Designing a minibinder for a cupin domain

The target is a cupin domain-containing protein from Cyanobacteriota: MTQSFNSKQAEIIVVRPDPHIITNHSLSSFVGLSATTAGTQGIAMEFIILPPGAIAKPHLHPEHETVLYLLKGRVEVYYGEGLQQCQVCKAGDFIFTPPGVPHQPRNLSTTEPVYAIAARNRPDEQEESVPYIQHSRTDA

The starting binder has 79 residues: EKIELTKEEFFKLIRENLDEVYEKFADHYGIEPLEEPKEAFAKFVEKEAVKNEFILVVLINILKEVLGIDIKDNLEAFQ

Predicted complex (target, then binder):
């Protein structure tokens, strides 16, 4: 016999969010799919809420890619060295954040939240996130 | 043991404790607090937060911490 079938019974996993289970990291309101919730091996997916007036702390993800689809609202994403570049994103947009790029999403609406779905190519429930500390270019 | 709140009582408690609630809310989401956010935040709670179970639970937990009381999480009553 030249082949062995190792048939693990694969199941479609459906995760329904429980609002009483709160992931307390930055902008994420709920990690829906991860190694922990669904046994994923290479991806995780989460729901993001950025409330009105929210200015996230600048950060980067050193080793993973992040993709987002914007469901509601408008977000200004400051990014790159010194956070000098800006992309304005709105509902319906697809967004790719490369690893290692500093970014700071800002929701400057006084009334509307931003809702997004984010996925990353790491299965860990807790996203690896590193604060971005800006250095002044005009140090006295 | 747990205190049931109406939606109106919930809004009243948020407004009566707005500075501390907003500070803890901003810390929870990792955002920088705005200098004068109070009315905008209160309106957000009343208009949008009650439509979002995840934000609502965060706000209920903050009120429990701020007031030292145990509030029942009957989310359907707020929607």

The site combines the target's strand residues I49 and Y115 with proline-rich loops around P19, P51 and P113. The binder starts with helices 1 and 2 against the target's P51, the loop between them alongside the target's I55 and K57, and helix 3 against the target's P17 to H20.

All structures and binding effects here are computed, not measured in a laboratory. Each design edits the template, meaning the best binder so far, and is compared with it. Edited positions always belong to the binder.

1. F54L changes a helix 3 residue that lies against the target's P17, P19, S29 and F30. Is this design a weaker or stronger partner? Prediction: much stronger, and it becomes the template. L54 meets the target's P17 and F47, and the binder shifts, bringing its F25 and Y29 onto the target's I49 while giving up some loop contacts. Removing the bulky ring may allow a better seating.

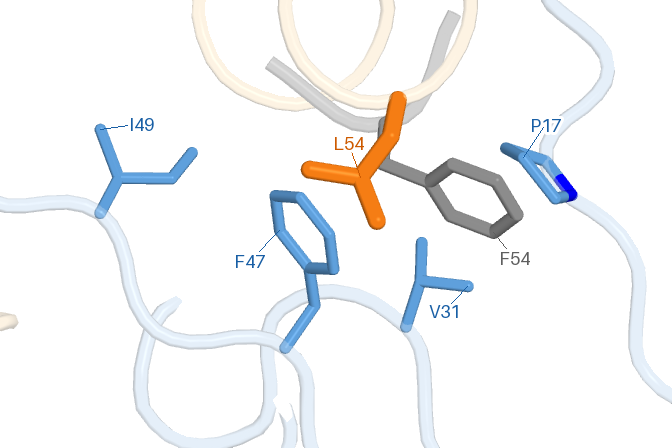
F54L near target P17, V31, F47 and I49, with the old side chain gray, the new one orange and target residues blue. Each close-up shows one of several predicted models, with close polar atoms joined by dashes; only those that persist from model to model count as bonds in the text.

2. F44A and L56Q come together. F44, in helix 2, covers the target's I49, P51, P52, P113 and Y115; L56, in helix 3, touches its P19. Do the edits affect binding at all? Prediction: yes, they weaken it greatly. No reliable pose emerges. Losing the ring's broad nonpolar contact is a likely cause, though L56Q may contribute.

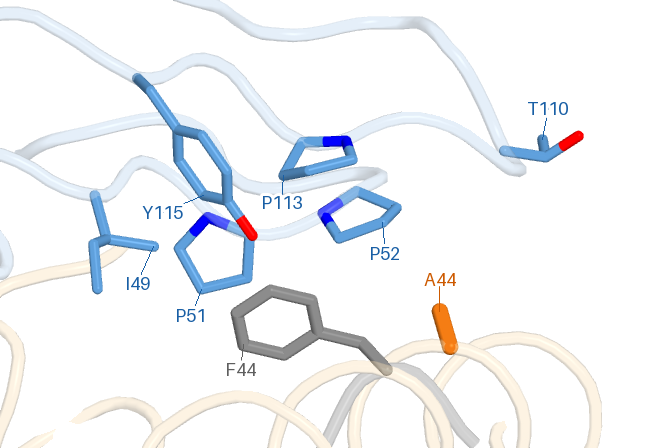
F44A with target I49, P51, P52, P113 and Y115.

3. I31W alters a loop residue resting on the target's L50 and A54, and E53I a helix 3 residue against its P19. Is binding tightened or loosened? Prediction: loosened. W31 adds the target's P51 to those contacts, while I53 only grazes its P17 and P19. The contacts do not clearly explain the loss.

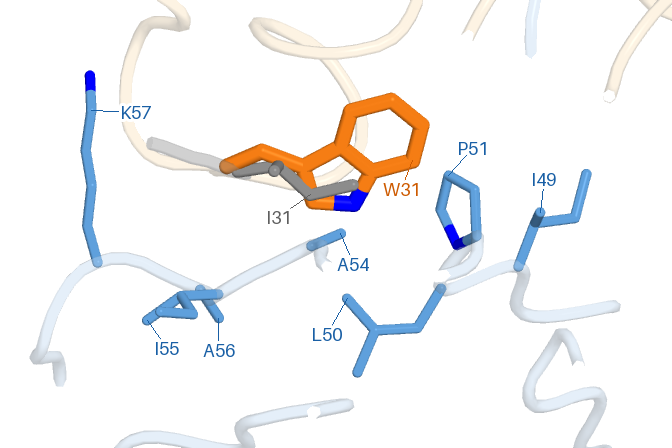
I31W with target L50, P51 and A54.

4. L54E replaces the leucine lying against the target's P17 and F47. Does it undermine what the template does well? Prediction: yes, severely. The model cannot place the binder with confidence. A charge is probably costly to bury against these nonpolar rings.

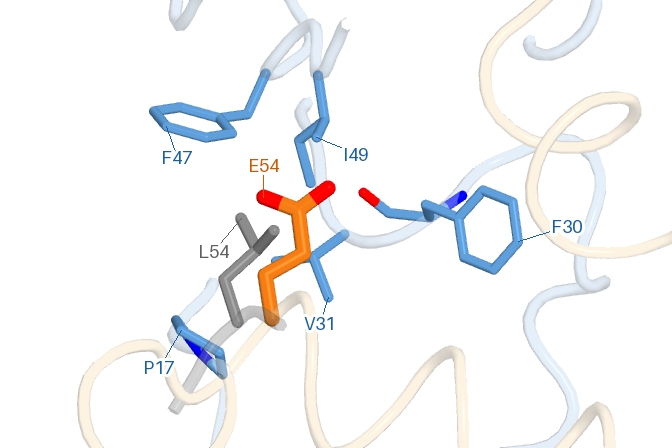
L54E with target P17, V31 and F47.

5. F41I changes a helix 2 contact with the target's P51, and I55R a helix 3 contact with its Y115. Does this design outperform the template? Prediction: no, it falls far short. Its placement is uncertain. Either losing an aromatic partner for proline or adding charge to a nonpolar contact could be responsible.

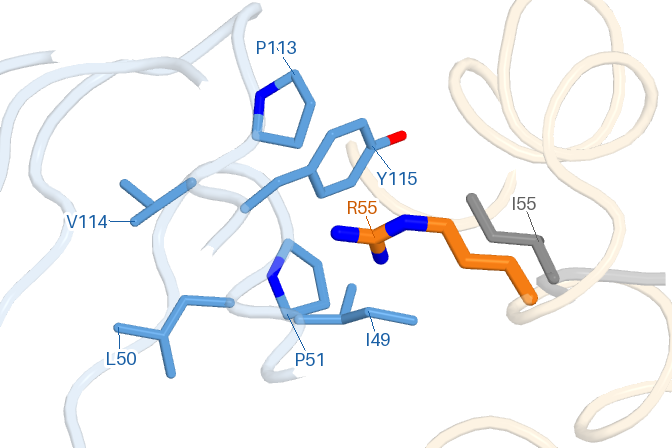
I55R with target I49, P113 and Y115.

6. E32R is paired with E53V. E32, in the loop, makes a backbone hydrogen bond with the target's I55 and touches its I55 and K57; E53 meets its P19. Is the result a weaker or stronger partner? Prediction: far weaker. No dependable pose is found, and this design alone cannot separate the two edits.

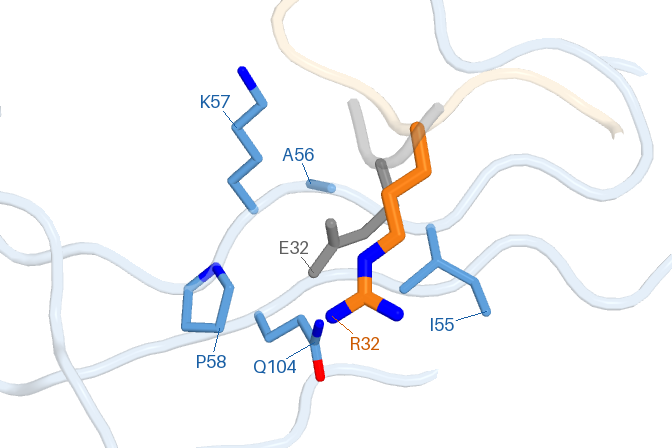
E32R with target I55, K57 and P58.

7. F41H and E53S change residues touching the target's P51 and P19, respectively. Do they do anything to binding? Prediction: yes, they weaken it sharply. The binder has no convincing placement. Both side chains shrink, which may leave the two prolines less well covered.

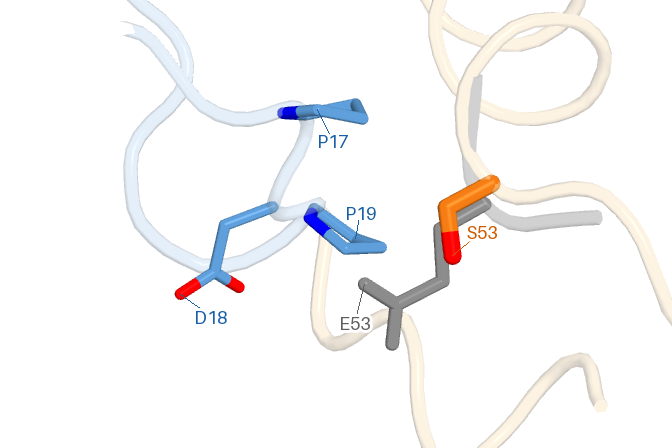
E53S with target P17, D18 and P19.

8. E53F and I55Y put aromatic rings into helix 3, where the old residues touch the target's P19 and Y115. Is binding tightened or loosened? Prediction: greatly loosened. The complex is not modelled with confidence. Crowding is one possible reason, although neither edit is isolated.

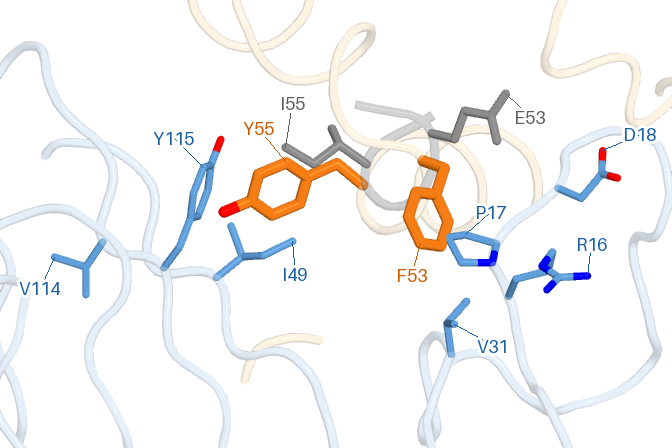
E53F and I55Y with target P17, D18, I49 and Y115.

9. L54A trims the side chain that meets the target's P17 and F47. Does it undermine the template's binding? Prediction: yes, badly. No trustworthy pose remains. Alanine may give up leucine's packing with nothing to make up for it, though that need not rule out every small residue.

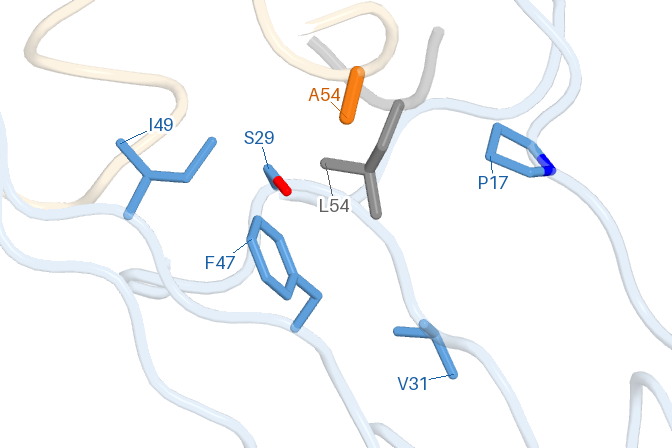
L54A with target P17, F47 and I49.

10. E65G changes a helix 3 residue that just brushes the target's L27. Is it fair to say this design outperforms the template? Prediction: no, it does far worse. Its pose is unresolved. So faint a contact hardly explains this; glycine's flexibility may instead destabilize the helix.

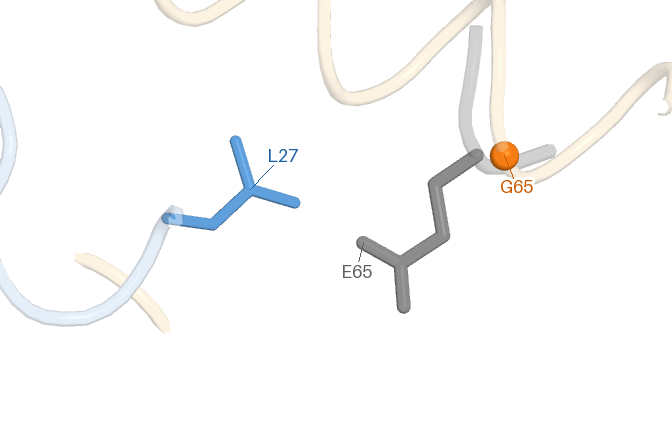
E65G with target L27.

11. E48D shortens a helix 2 residue that hydrogen-bonds to the target's Y115. Is the design a weaker or stronger partner? Prediction: apparently neither, so the template stays. D48 only skims the target's P113 and Y115, while the binder's P37 gains contact with the target's G53. The hydrogen bond seems dispensable here.

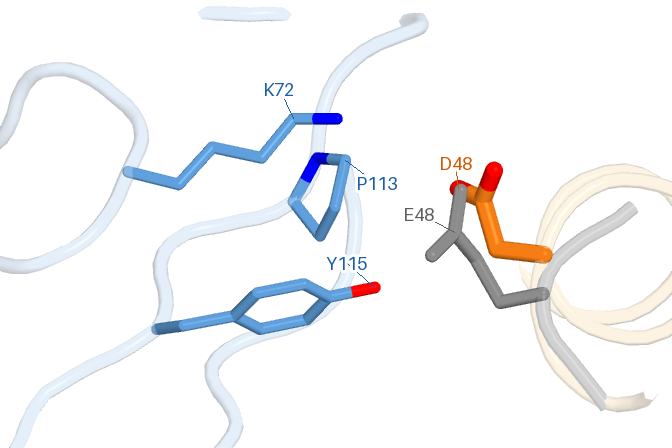
E48D with target K72, P113 and Y115.

12. E32R now comes with D73Q. E32 binds the backbone of the target's I55 and touches its K57; D73, in a later loop, grazes its P19. Does the pair change binding? Prediction: not really, and the template is kept. R32 retains the backbone bond, which needs no particular side chain, and Q73 stays marginal. This points toward E53V as the trouble in design 6, unless D73Q compensates here.

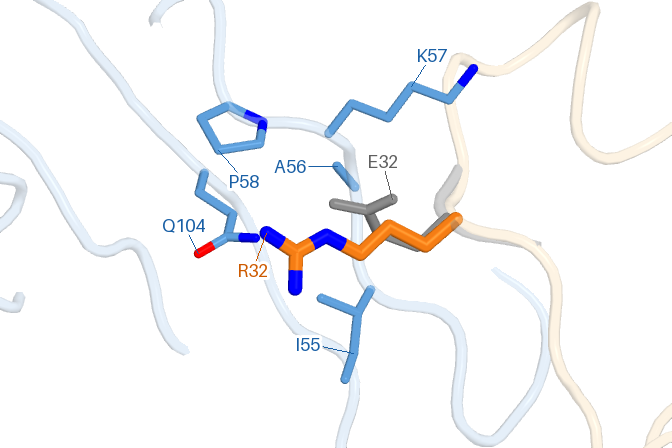
E32R with target I55, A56 and K57.

13. F25P changes a helix 1 residue against the target's I49 and P51, and L54M the one against its P17 and F47. Is binding tightened or loosened? Prediction: loosened a great deal. No firm pose results. Proline removes an aromatic contact and can break a helix, but methionine's share is unknown.

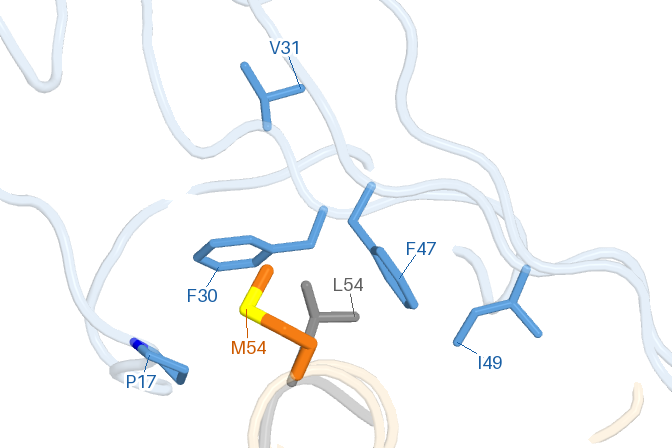
L54M with target P17, F30 and F47.

14. H28R alters a helix 1 residue touching the target's S29 and F30, and I55V shortens the contact with its Y115. Do they undermine the template's binding? Prediction: no, they build on it, and both enter the template. R28 lightly touches the target's S26, and V55 still rests on its Y115. These contacts do not explain the gain or show which edit supplies it.

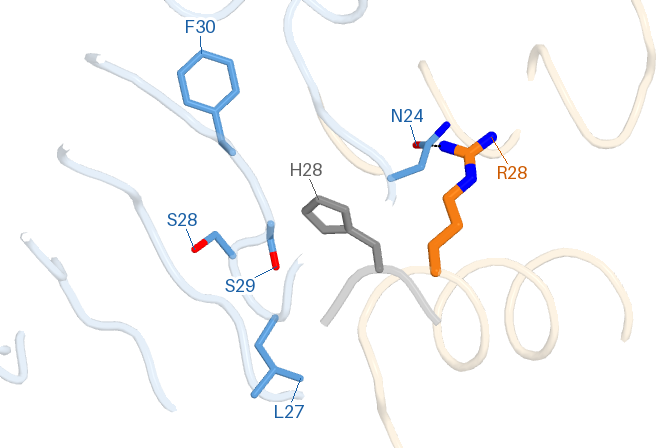
H28R with target S28, S29 and F30.

15. A40S changes a helix 2 residue that grazes the target's T110, and V57H a helix 3 residue lying across its P17, D18 and P19. Does this design outperform the template? Prediction: no, it underperforms. S40 brushes the target's P52, and H57 moves to its V31. Losing valine's fit against the loop may outweigh a new hydrogen bond from the binder's Y29 to the backbone of the target's F47.

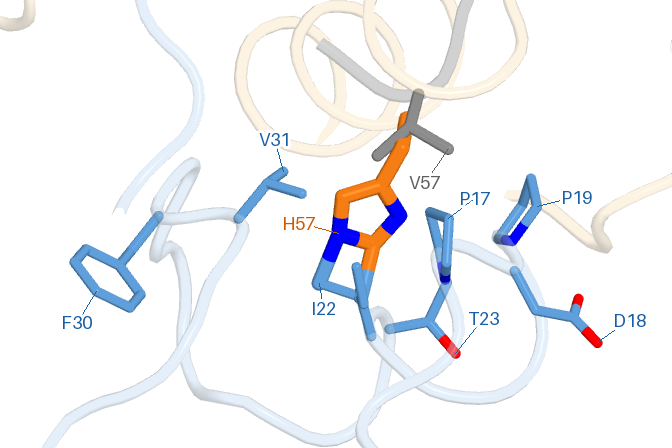
V57H with target P17, D18, P19 and V31.

16. F41Y adds a hydroxyl to the ring against the target's P51, while N61H changes a helix 3 residue with no consistent target contact. Is this a weaker or stronger partner? Prediction: much weaker. The binder cannot be placed reliably, and the old contacts do not reveal why.

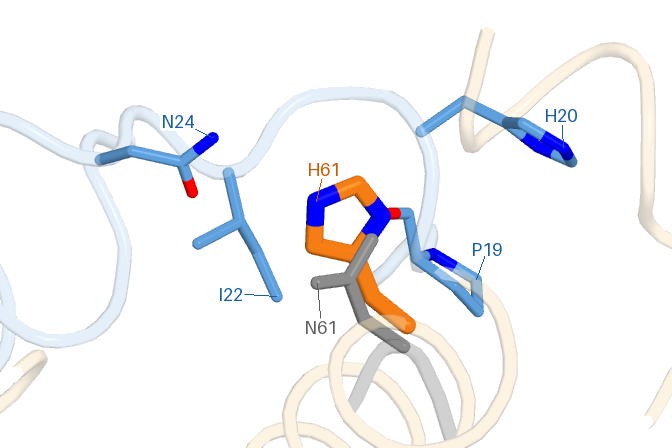
N61H with target P19, H20 and N24.

17. I31E replaces a contact with the target's L50 and A54, and F44G removes the ring covering its P51, P52, P113 and Y115. Do they affect binding? Prediction: yes, they weaken it greatly. E31 just reaches the target's I55, and G44 makes no lasting contact. The binder shifts and loses its backbone bonds to the target's I55 and K57, probably because two nonpolar anchors are gone.

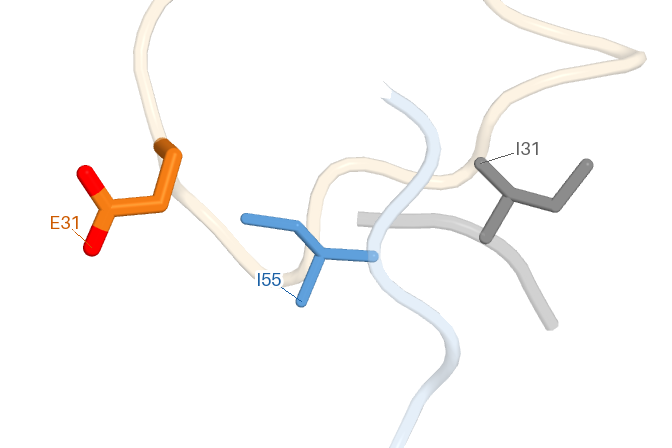
I31E with target I55.

18. L54S and K64E both lie in helix 3. L54 touches the target's P17 and F47, while K64 has no steady partner. Is binding tightened or loosened? Prediction: tightened, and both edits join the template. S54 keeps contact with the target's F47, and E64 hydrogen-bonds to its H20, as does the backbone of the binder's I71. These new bonds may offset the smaller side chain at 54, but neither edit is tested alone.

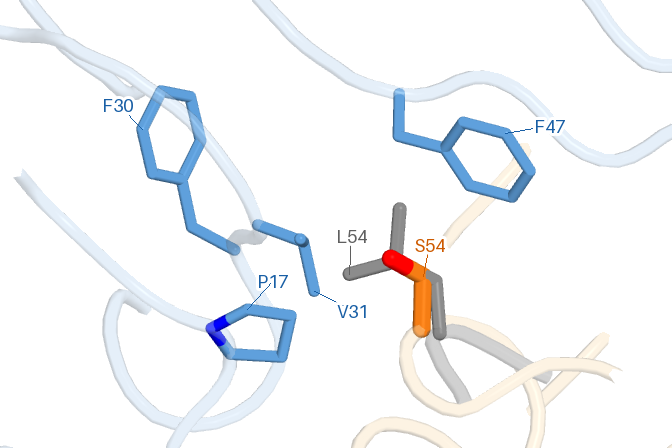
L54S with target P17, V31 and F47.

19. G30H and I31P change adjacent loop residues. G30 makes a backbone bond with the target's K57, and I31 sits on its L50, P51 and A54. Do they undermine the template's binding? Prediction: yes, severely. The binder shifts: H30 takes over the backbone bond to the target's I55 from the binder's E32, and P31 only skims the target's G53 and I55. Losing glycine's freedom and adding a rigid proline probably distorts the loop.

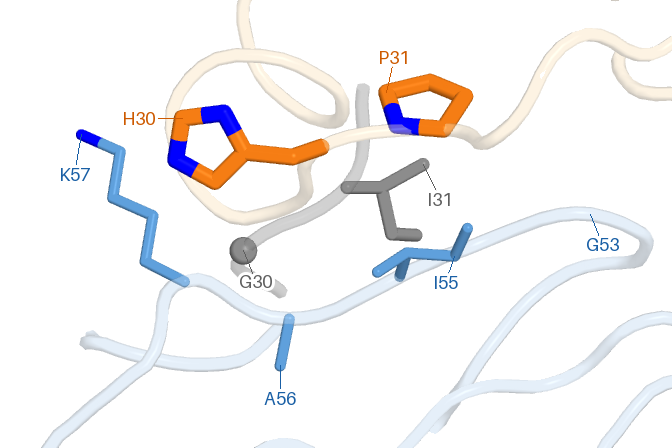
G30H and I31P with target G53, I55 and K57.

The best design overall is design 18, which carries H28R, F54S, I55V and K64E and is predicted to bind far better than the start: EKIELTKEEFFKLIRENLDEVYEKFADRYGIEPLEEPKEAFAKFVEKEAVKNESVLVVLINILEEVLGIDIKDNLEAFQ

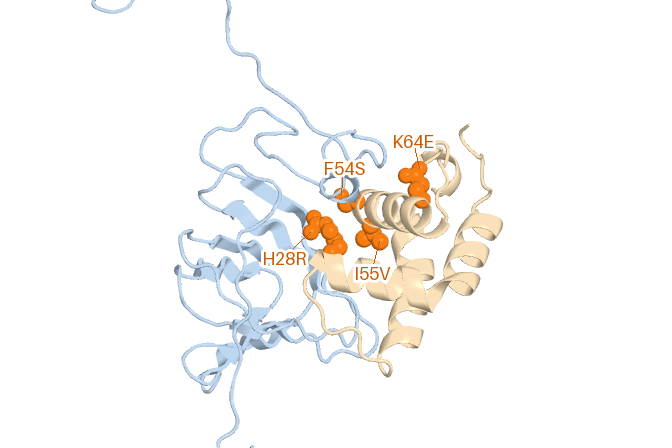
The final complex, with the target pale blue, the binder pale orange and side chains that differ from the start as orange spheres.

The predictions favor nonpolar cover for the target's I49, P51, P113 and Y115, supplied by aromatic F25, Y29, F41 and F44 and compact I31 and V55 on the binder. They also favor a loop that keeps the binder's G30 and E32 backbone-bonded to the target's K57 and I55, with some side-chain freedom at 32. Much of this evidence comes from paired edits.

In binder helix 3, the preferred arrangement has V57 against the target's P17 to P19 and E64 bonded to its H20. Position 54 does well with leucine, or with serine in a design that also has E64, and poorly with alanine or glutamate. Every design that replaces the binder's E53 fares worse, though always with a second edit. The predictions argue against stripping the ring from 44, putting charge or bulk at 55, and placing glycine or proline in the helices or proline in the binding loop.